# Minibinder design against a bacterial glutaredoxin

The target was a bacterial glutaredoxin.

Target sequence: MLKAMSDHETKSTDTRVVMYTTPWCGYCNAAKRLLGQLGIAYVDHDVSRDVALRQRIADETGWRTVPMIYLDGRFVGGFDDLSALHRRGGLVR

Starting binder sequence: DEFEEEVKEFLNNMFEFLKEAAEEGNEKHIEFLLDDFMEFYVNYAYISPRMAEYIKEKILTVALKILEENGLDELAKKFKKRFKEIEKEIEQ

Backbone model:
Amino acid sequence: MLKAMSDHETKSTDTRVVMYTTPWCGYCNAAKRLLGQLGIAYVDHDVSRDVALRQRIADETGWRTVPMIYLDGRFVGGFDDLSALHRRGGLVR
Amino acid sequence: DEFEEEVKEFLNNMFEFLKEAAEEGNEKHIEFLLDDFMEFYVNYAYISPRMAEYIKEKILTVALKILEENGLDELAKKFKKRFKEIEKEIEQ
Repeated sequence: MLKAMSDHETKSTDTRVVMYTTPWCGYCNAAKRLLGQLGIAYVDHDVSRDVALRQRIADETGWRTVPMIYLDGRFVGGFDDLSALHRRGGLVR
Repeated sequence: DEFEEEVKEFLNNMFEFLKEAAEEGNEKHIEFLLDDFMEFYVNYAYISPRMAEYIKEKILTVALKILEENGLDELAKKFKKRFKEIEKEIEQ
């Protein structure tokens, strides 16, 4: 049990996005650029050495690749999913 | 091309991580890194065929050698087979 939904939320009310990345991830940089252009703050967790966390997210979501993006504690997906959410007006301050 | 230098730096970083994971025998870490290598190749296959070929060559020489030097020959064979299957799907 254990790790609550708060692992994918922030303690700050101004920061709604949590992202899990590696240093070699081009789509992670694309996601950060989109969020920056929209003025949406995010927390970046580098999982390149945190295999247990990466495996846990993969088990929870079925998603093994990065970026792994959460909004308000809910899994969004990767960059394509974040971009699609933006096009639908779902990414507002 | 400055993007080509960035791609090379990313690959070298990934090779360093794979070497560490293989030396430690951390199979889950190795598996995630191999998934990352594959996705790295796929992402470039439609954007820059020249860089995708470079990435393929480095994966099939450097990454496989790292696995083999650490006694992970069967994993290397499985990864190479997976790589060839993905390459075929891209080519049609």

All structures and binding effects described here were computed, not measured.

## 1. F10D and F40H

The binder's F10, in helix 1, lay against the target's W24, which F40 in helix 2 only grazed. After F10D and F40H, the binder likely bound tighter, and this variant became the current lead. Both new residues kept the old contacts, which left the gain unexplained, though polar groups may suit the edge of the W24 site.

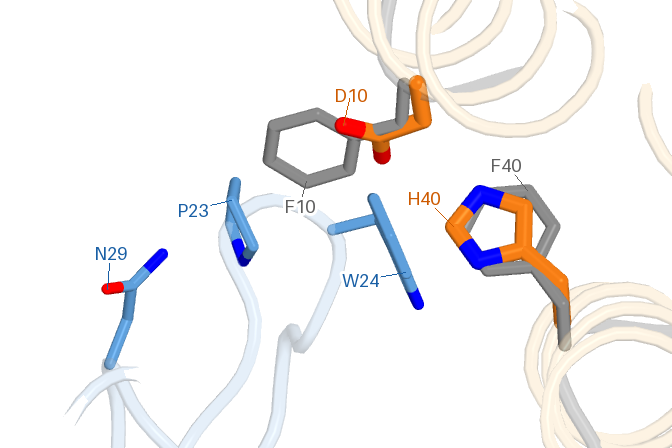
F10D and F40H near the target's P23, W24 and N29, with old side chains gray, new ones orange and target residues blue. These views use one predicted model apiece and draw its polar contacts as dashes; the text counts only contacts that most of the models share.

## 2. Y44N and E87I

The binder was altered by Y44N in helix 2 and E87I in helix 4, where neither old residue had lasting target contact. Its predicted grip stayed about as it was, and the lead stood. The new residues also remained off the interface.

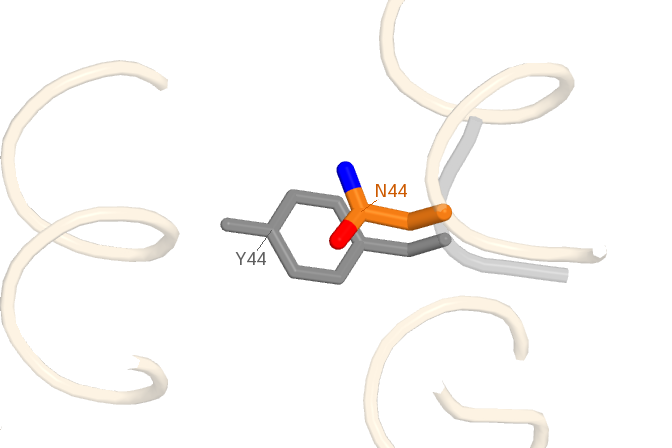
Y44N, with no target residue close enough to draw.

## 3. M14L, F17Q and K28H

In helix 1, M14 touched the target's W24, and F17 spanned W24, S48 and R49; K28 in helix 2 met Q55. Carrying M14L, F17Q and K28H, the binder formed a far weaker predicted interaction than the current lead. It could not be placed reliably. Losing F17's broad nonpolar surface was a plausible cause, though not isolated.

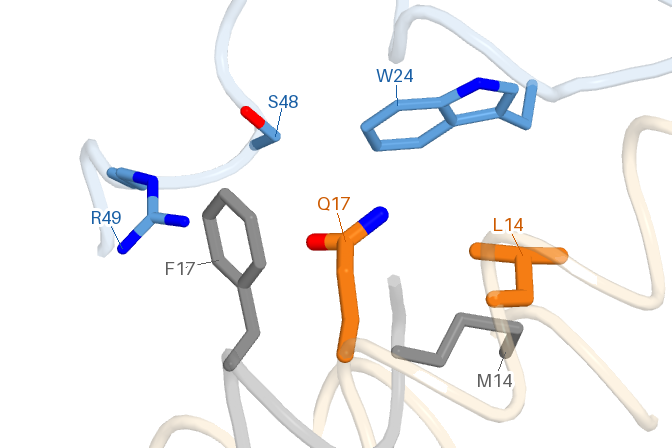
F17Q and M14L beside the target's W24, S48 and R49.

## 4. M14E, F17P and L33E

M14, F17 and helix 2's L33 all bordered the target's W24. The M14E, F17P and L33E variant was expected to bind far more weakly than the current lead. No dependable pose emerged. Charges probably suited this nonpolar pocket poorly, and proline may have distorted helix 1.

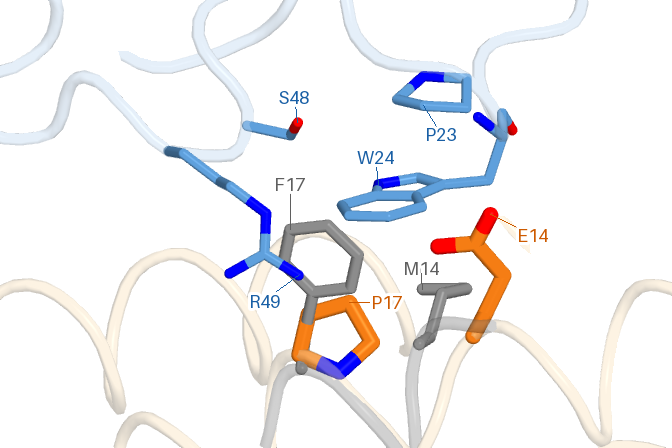
F17P and M14E, laid onto the earlier pose, near the target's W24, S48 and R49.

## 5. E31Q and L33N

In helix 2, E31 brushed the target's R64, while L33 rested against W24. Once E31Q and L33N were made, the modelled grip was far looser than the current lead's. The binder's position became uncertain. L33N was the likelier cause, since it put a small polar amide beside the tryptophan ring.

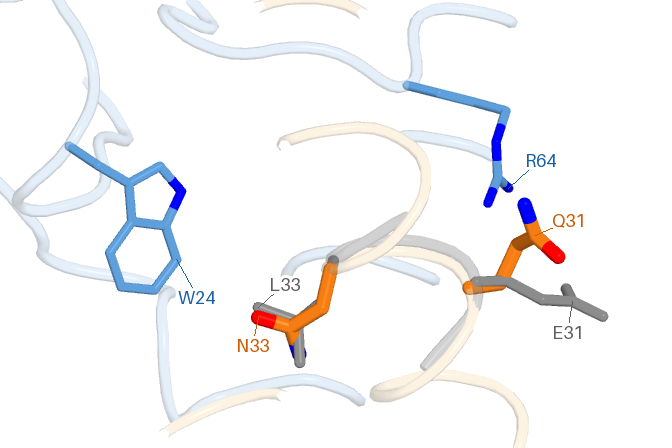
L33N and E31Q, laid onto the earlier pose, with the target's W24 and R64.

## 6. F17H, L33W and D36W

F17 and L33 flanked the target's W24; helix 2's D36 lay against it, hydrogen-bonded to it and formed a salt bridge with R54. For predicted binding, F17H, L33W and D36W together were very harmful. No trustworthy complex resulted. The tryptophans probably crowded the pocket, and tryptophan could not reproduce D36's charge pairing.

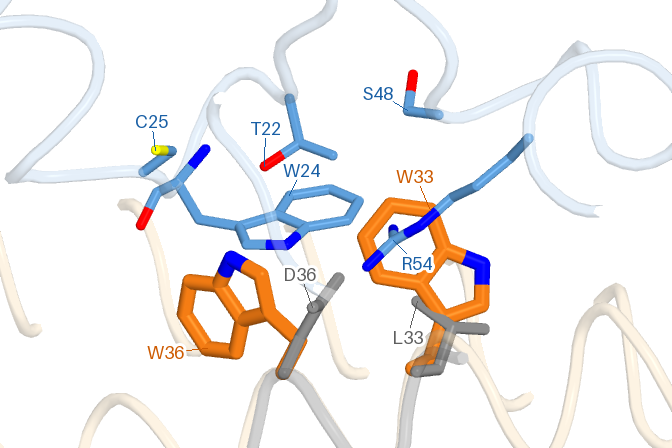
D36W and L33W, laid onto the earlier pose, around the target's W24, S48 and R54.

## 7. E31V and E39L

Helix 2's E31 and E39 lightly touched the target's R64 and T65, respectively. After E31V and E39L, the binder likely bound far more loosely than the current lead. V31 lost contact, while L39 settled against T65. These small shifts did not explain so large a drop.

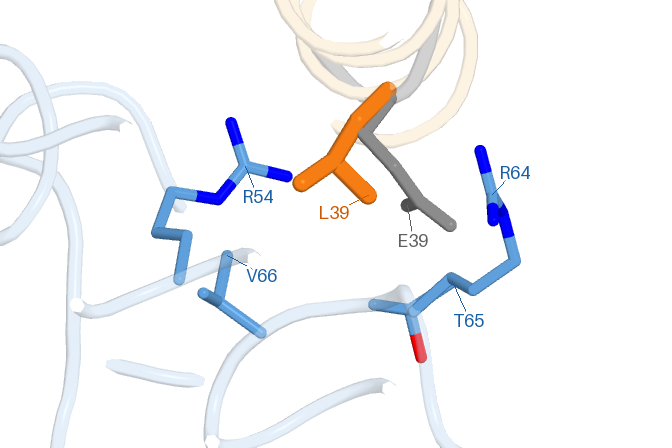
E39L near the target's R64, T65 and V66, with the old binder laid onto the new pose.

## 8. D10M, N26L and H40V

D10 touched the target's W24, H40 skimmed it, and N26, in a binder loop, skimmed V51. The binder was altered by D10M, N26L and H40V, and its computed grip loosened sharply. M10 and V40 kept similar contacts, but L26 left V51 and the binder's N13 left W24. As in trial 1, polar residues seemed preferable at the rim, although the loop replacement could also have been responsible.

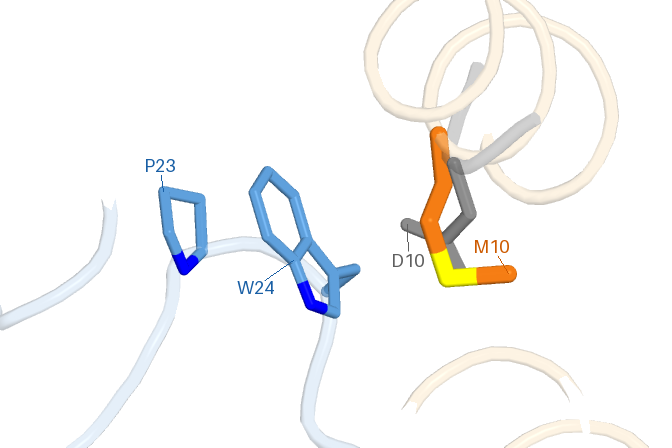
D10M beside the target's P23 and W24.

## 9. E39Q, N43F and K78E

In helix 2, E39 grazed the target's T65 and N43 met Y27; K78 in helix 4 was off the interface. Carrying E39Q, N43F and K78E, the binder formed a stronger predicted interaction and became the current lead.

Q39 reached Y27 and hydrogen-bonded to the backbone of V66, F43 covered G26 and Y27, and E78 stayed clear. The binder's E31 also gained a salt bridge with R64. Glycine leaves room for a flat ring, so F43 plausibly contributed, as may Q39's amide, which can donate a hydrogen bond where glutamate cannot.

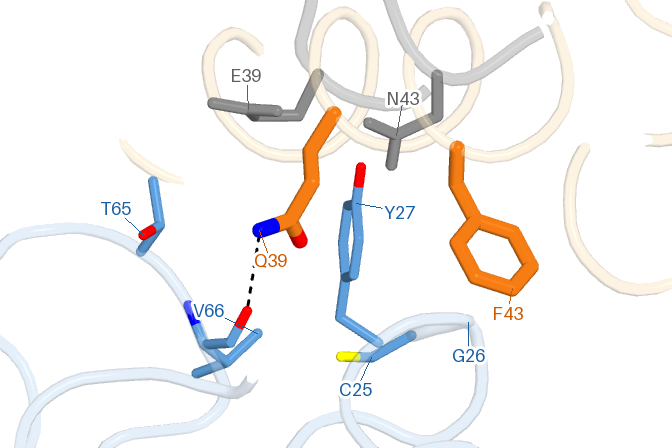
E39Q and N43F with the target's G26, Y27, T65 and V66.

## 10. V42H and F43I

Helix 2's V42 brushed the target's Y27, and F43 covered G26 and Y27. The V42H and F43I variant was expected to bind more weakly than the current lead. H42 made no lasting contact, I43 retained only Y27, and the binder's Q39 slipped off Y27. Branched isoleucine probably covered this patch less well than a ring.

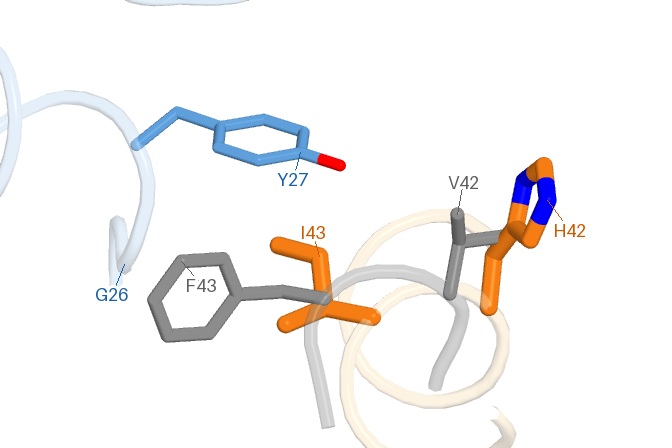
F43I and V42H by the target's G26 and Y27.

## 11. D35L, V42I and Y46K

Along helix 2, D35 formed a salt bridge with the target's R64, V42 grazed Y27, and Y46 had no regular contact. Once D35L, V42I and Y46K were made, the modelled grip was tighter, and this design became the current lead.

L35 lay against R64 and T65, I42 still grazed Y27, and K46 hydrogen-bonded to Y27. The binder's H40 closed onto W24 and F32 left A58, while Q39 traded Y27 and its V66 hydrogen bond for T65. With E31 already pairing with R64, nonpolar contact may have been worth more than another acid, though K46 could equally have helped.

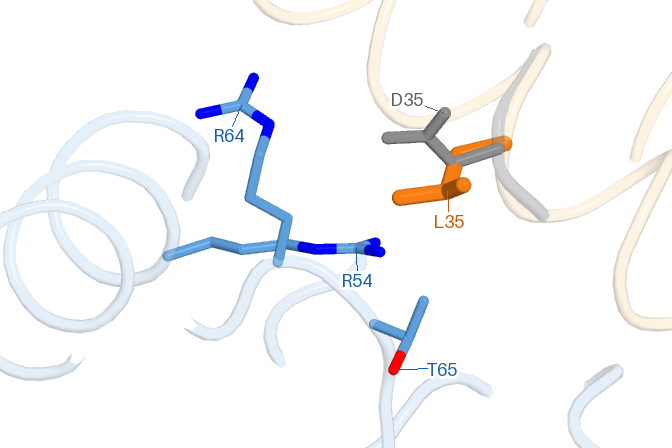
D35L among the target's R54, R64 and T65.

## 12. E31D and Q39L

E31 held the salt bridge to the target's R64, and Q39 touched T65. For predicted binding, E31D and Q39L were inconsequential, and the lead stood. The shorter D31 only brushed R64, and L39 shifted to Y27. Apparently neither original contact was essential.

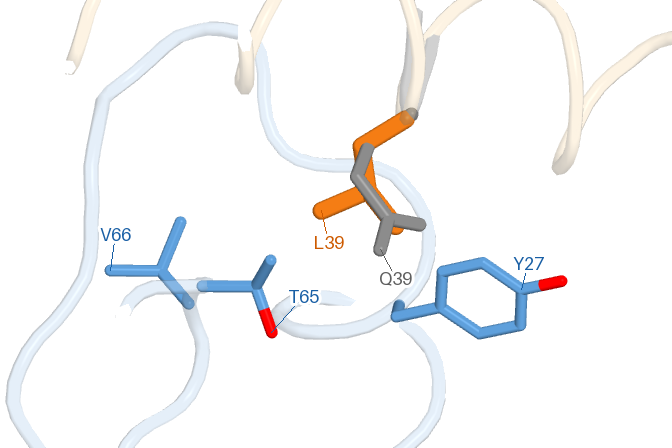
Q39L near the target's Y27, T65 and V66.

## 13. F15L and E87V

F15 in helix 1 and E87 in helix 4 had no persistent target contact. After F15L and E87V, the binder likely bound as before, and neither was kept. Both new residues stayed off the interface. The binder's L35 lost T65 and H40 lost W24, suggesting that those contacts were minor.

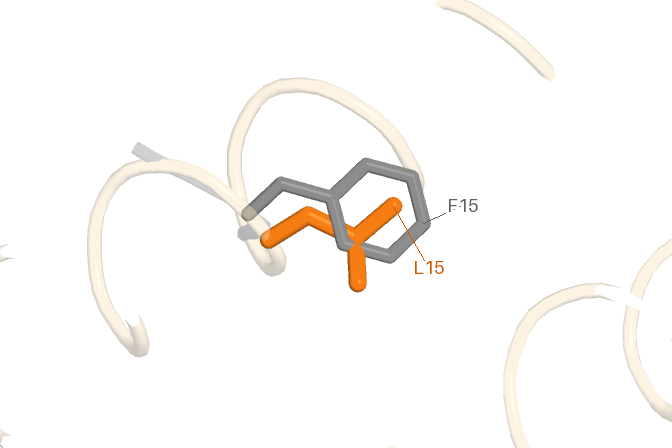
F15L, with no target residue near enough to show.

## 14. F15L, F17K and Q39G

F15 was off the interface, F17 spanned the target's W24, S48 and R49, and Q39 met T65. The binder was altered by F15L, F17K and Q39G, and its predicted grip loosened greatly.

K17 retained only W24, and L15 and G39 had no lasting contacts. The binder's E20 lost its salt bridge to R49, and the L35 and H40 contacts of trial 13 lapsed again. Lysine may have repelled R49, and glycine may have destabilized helix 2.

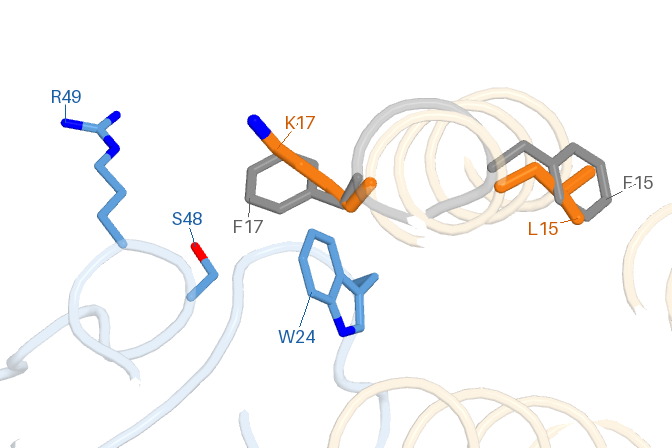
F17K and F15L with the target's W24, S48 and R49.

## 15. M14F, F17N and K28S

M14 and F17 bordered the target's W24, F17 also reaching S48 and R49, while K28 touched Q55. Carrying M14F, F17N and K28S, the binder formed a far weaker predicted interaction than the current lead.

F14 and N17 still met W24. Hydrogen bonds appeared from N17 to R49, S28 to Q55, and the binder's H40 to the W24 backbone. These probably could not make up for the nonpolar coverage F17 had supplied.

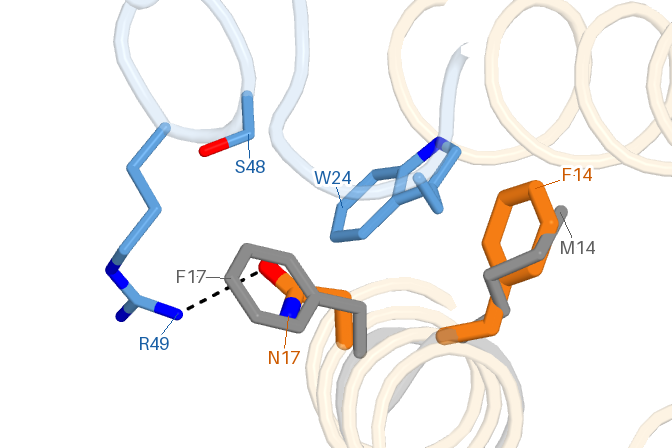
F17N and M14F beside the target's W24, S48 and R49.

## 16. D36F, Q39W and F43L

D36 bonded to the target's W24 and R54, Q39 touched T65, and F43 covered G26 and Y27. The D36F, Q39W and F43L variant was expected to bind far more weakly than the current lead. Its placement was unreliable. Losing D36's polar bonds and adding bulky rings probably disrupted the fit.

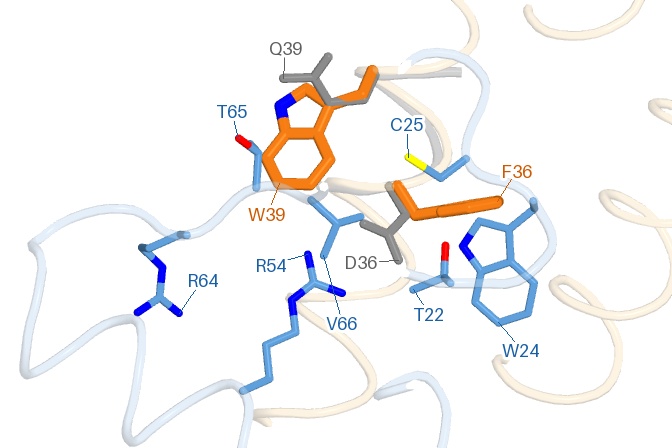
Q39W and D36F, laid onto the earlier pose, near the target's W24, R54 and T65.

## 17. D36F and H40R

D36 linked the target's W24 and R54, and H40 rested against W24. Once D36F and H40R were made, the modelled grip was far looser than the current lead's. Again no credible pose was found. Every variant with an aromatic at position 36 had fared this way, implicating that replacement, although it was never tried alone.

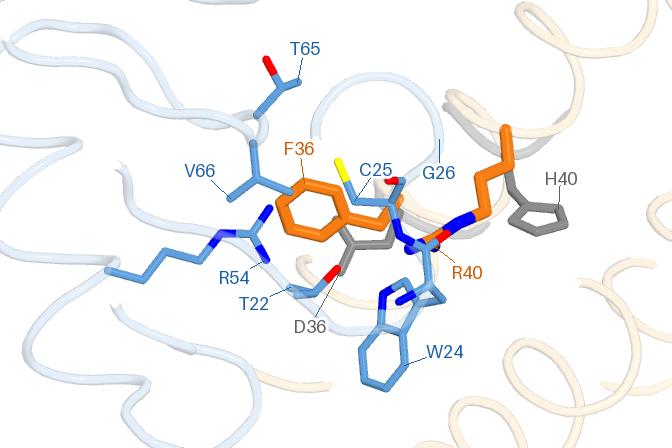
D36F and H40R, laid onto the earlier pose, around the target's W24, R54 and V66.

## 18. F17M, K28T and E31G

F17 covered the target's W24, S48 and R49, K28 touched Q55, and E31 paired with R64. For predicted binding, F17M, K28T and E31G made little difference, and the lead stood. M17 preserved F17's contacts, T28 met V51 and Q55, and G31 lost R64. Position 17 therefore seemed to need nonpolar bulk rather than a ring specifically.

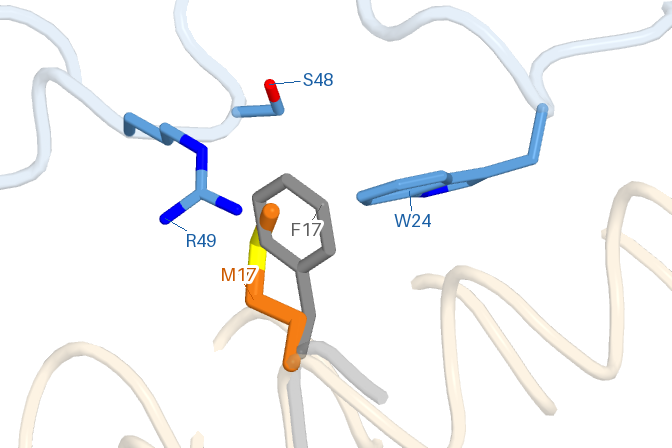
F17M against the target's W24, S48 and R49.

## What the predictions favor

The best design came from trial 11 and carried F10D, D35L, E39Q, F40H, V42I, N43F, Y46K and K78E. It was predicted to bind far better than the start, with a confidently modelled interface.

Final binder sequence: DEFEEEVKEDLNNMFEFLKEAAEEGNEKHIEFLLLDFMQHYIFYAKISPRMAEYIKEKILTVALKILEENGLDELAKEFKKRFKEIEKEIEQ

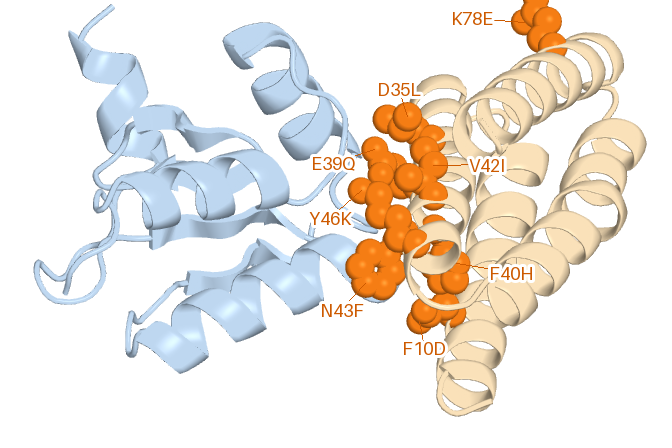
The final complex, with the target pale blue, the binder pale orange and side chains differing from the start as orange spheres.

The predictions favor enclosing the target's W24 with nonpolar side chains: methionine at binder position 14, phenylalanine or methionine at 17, and leucine at 33. Aspartate at 36 ties W24 to R54, and polar D10 and H40 suit the rim. The binder's E20, H29 and F32, which engage R49, S48 and the V51 to Q55 stretch, were never varied.

Along helix 2, the favored design places leucine at 35 against the target's R64 and T65, phenylalanine at 43 over G26 and Y27, and lysine at 46 bonding to Y27. Positions 28, 31 and 39 tolerated some replacements, and the salt bridge from 31 appeared dispensable.

The predictions argue against polar residues or proline at 17, polar or oversized residues at 33, and aromatics at 36. Because replacements were always made in groups, these preferences for individual positions remain inferences.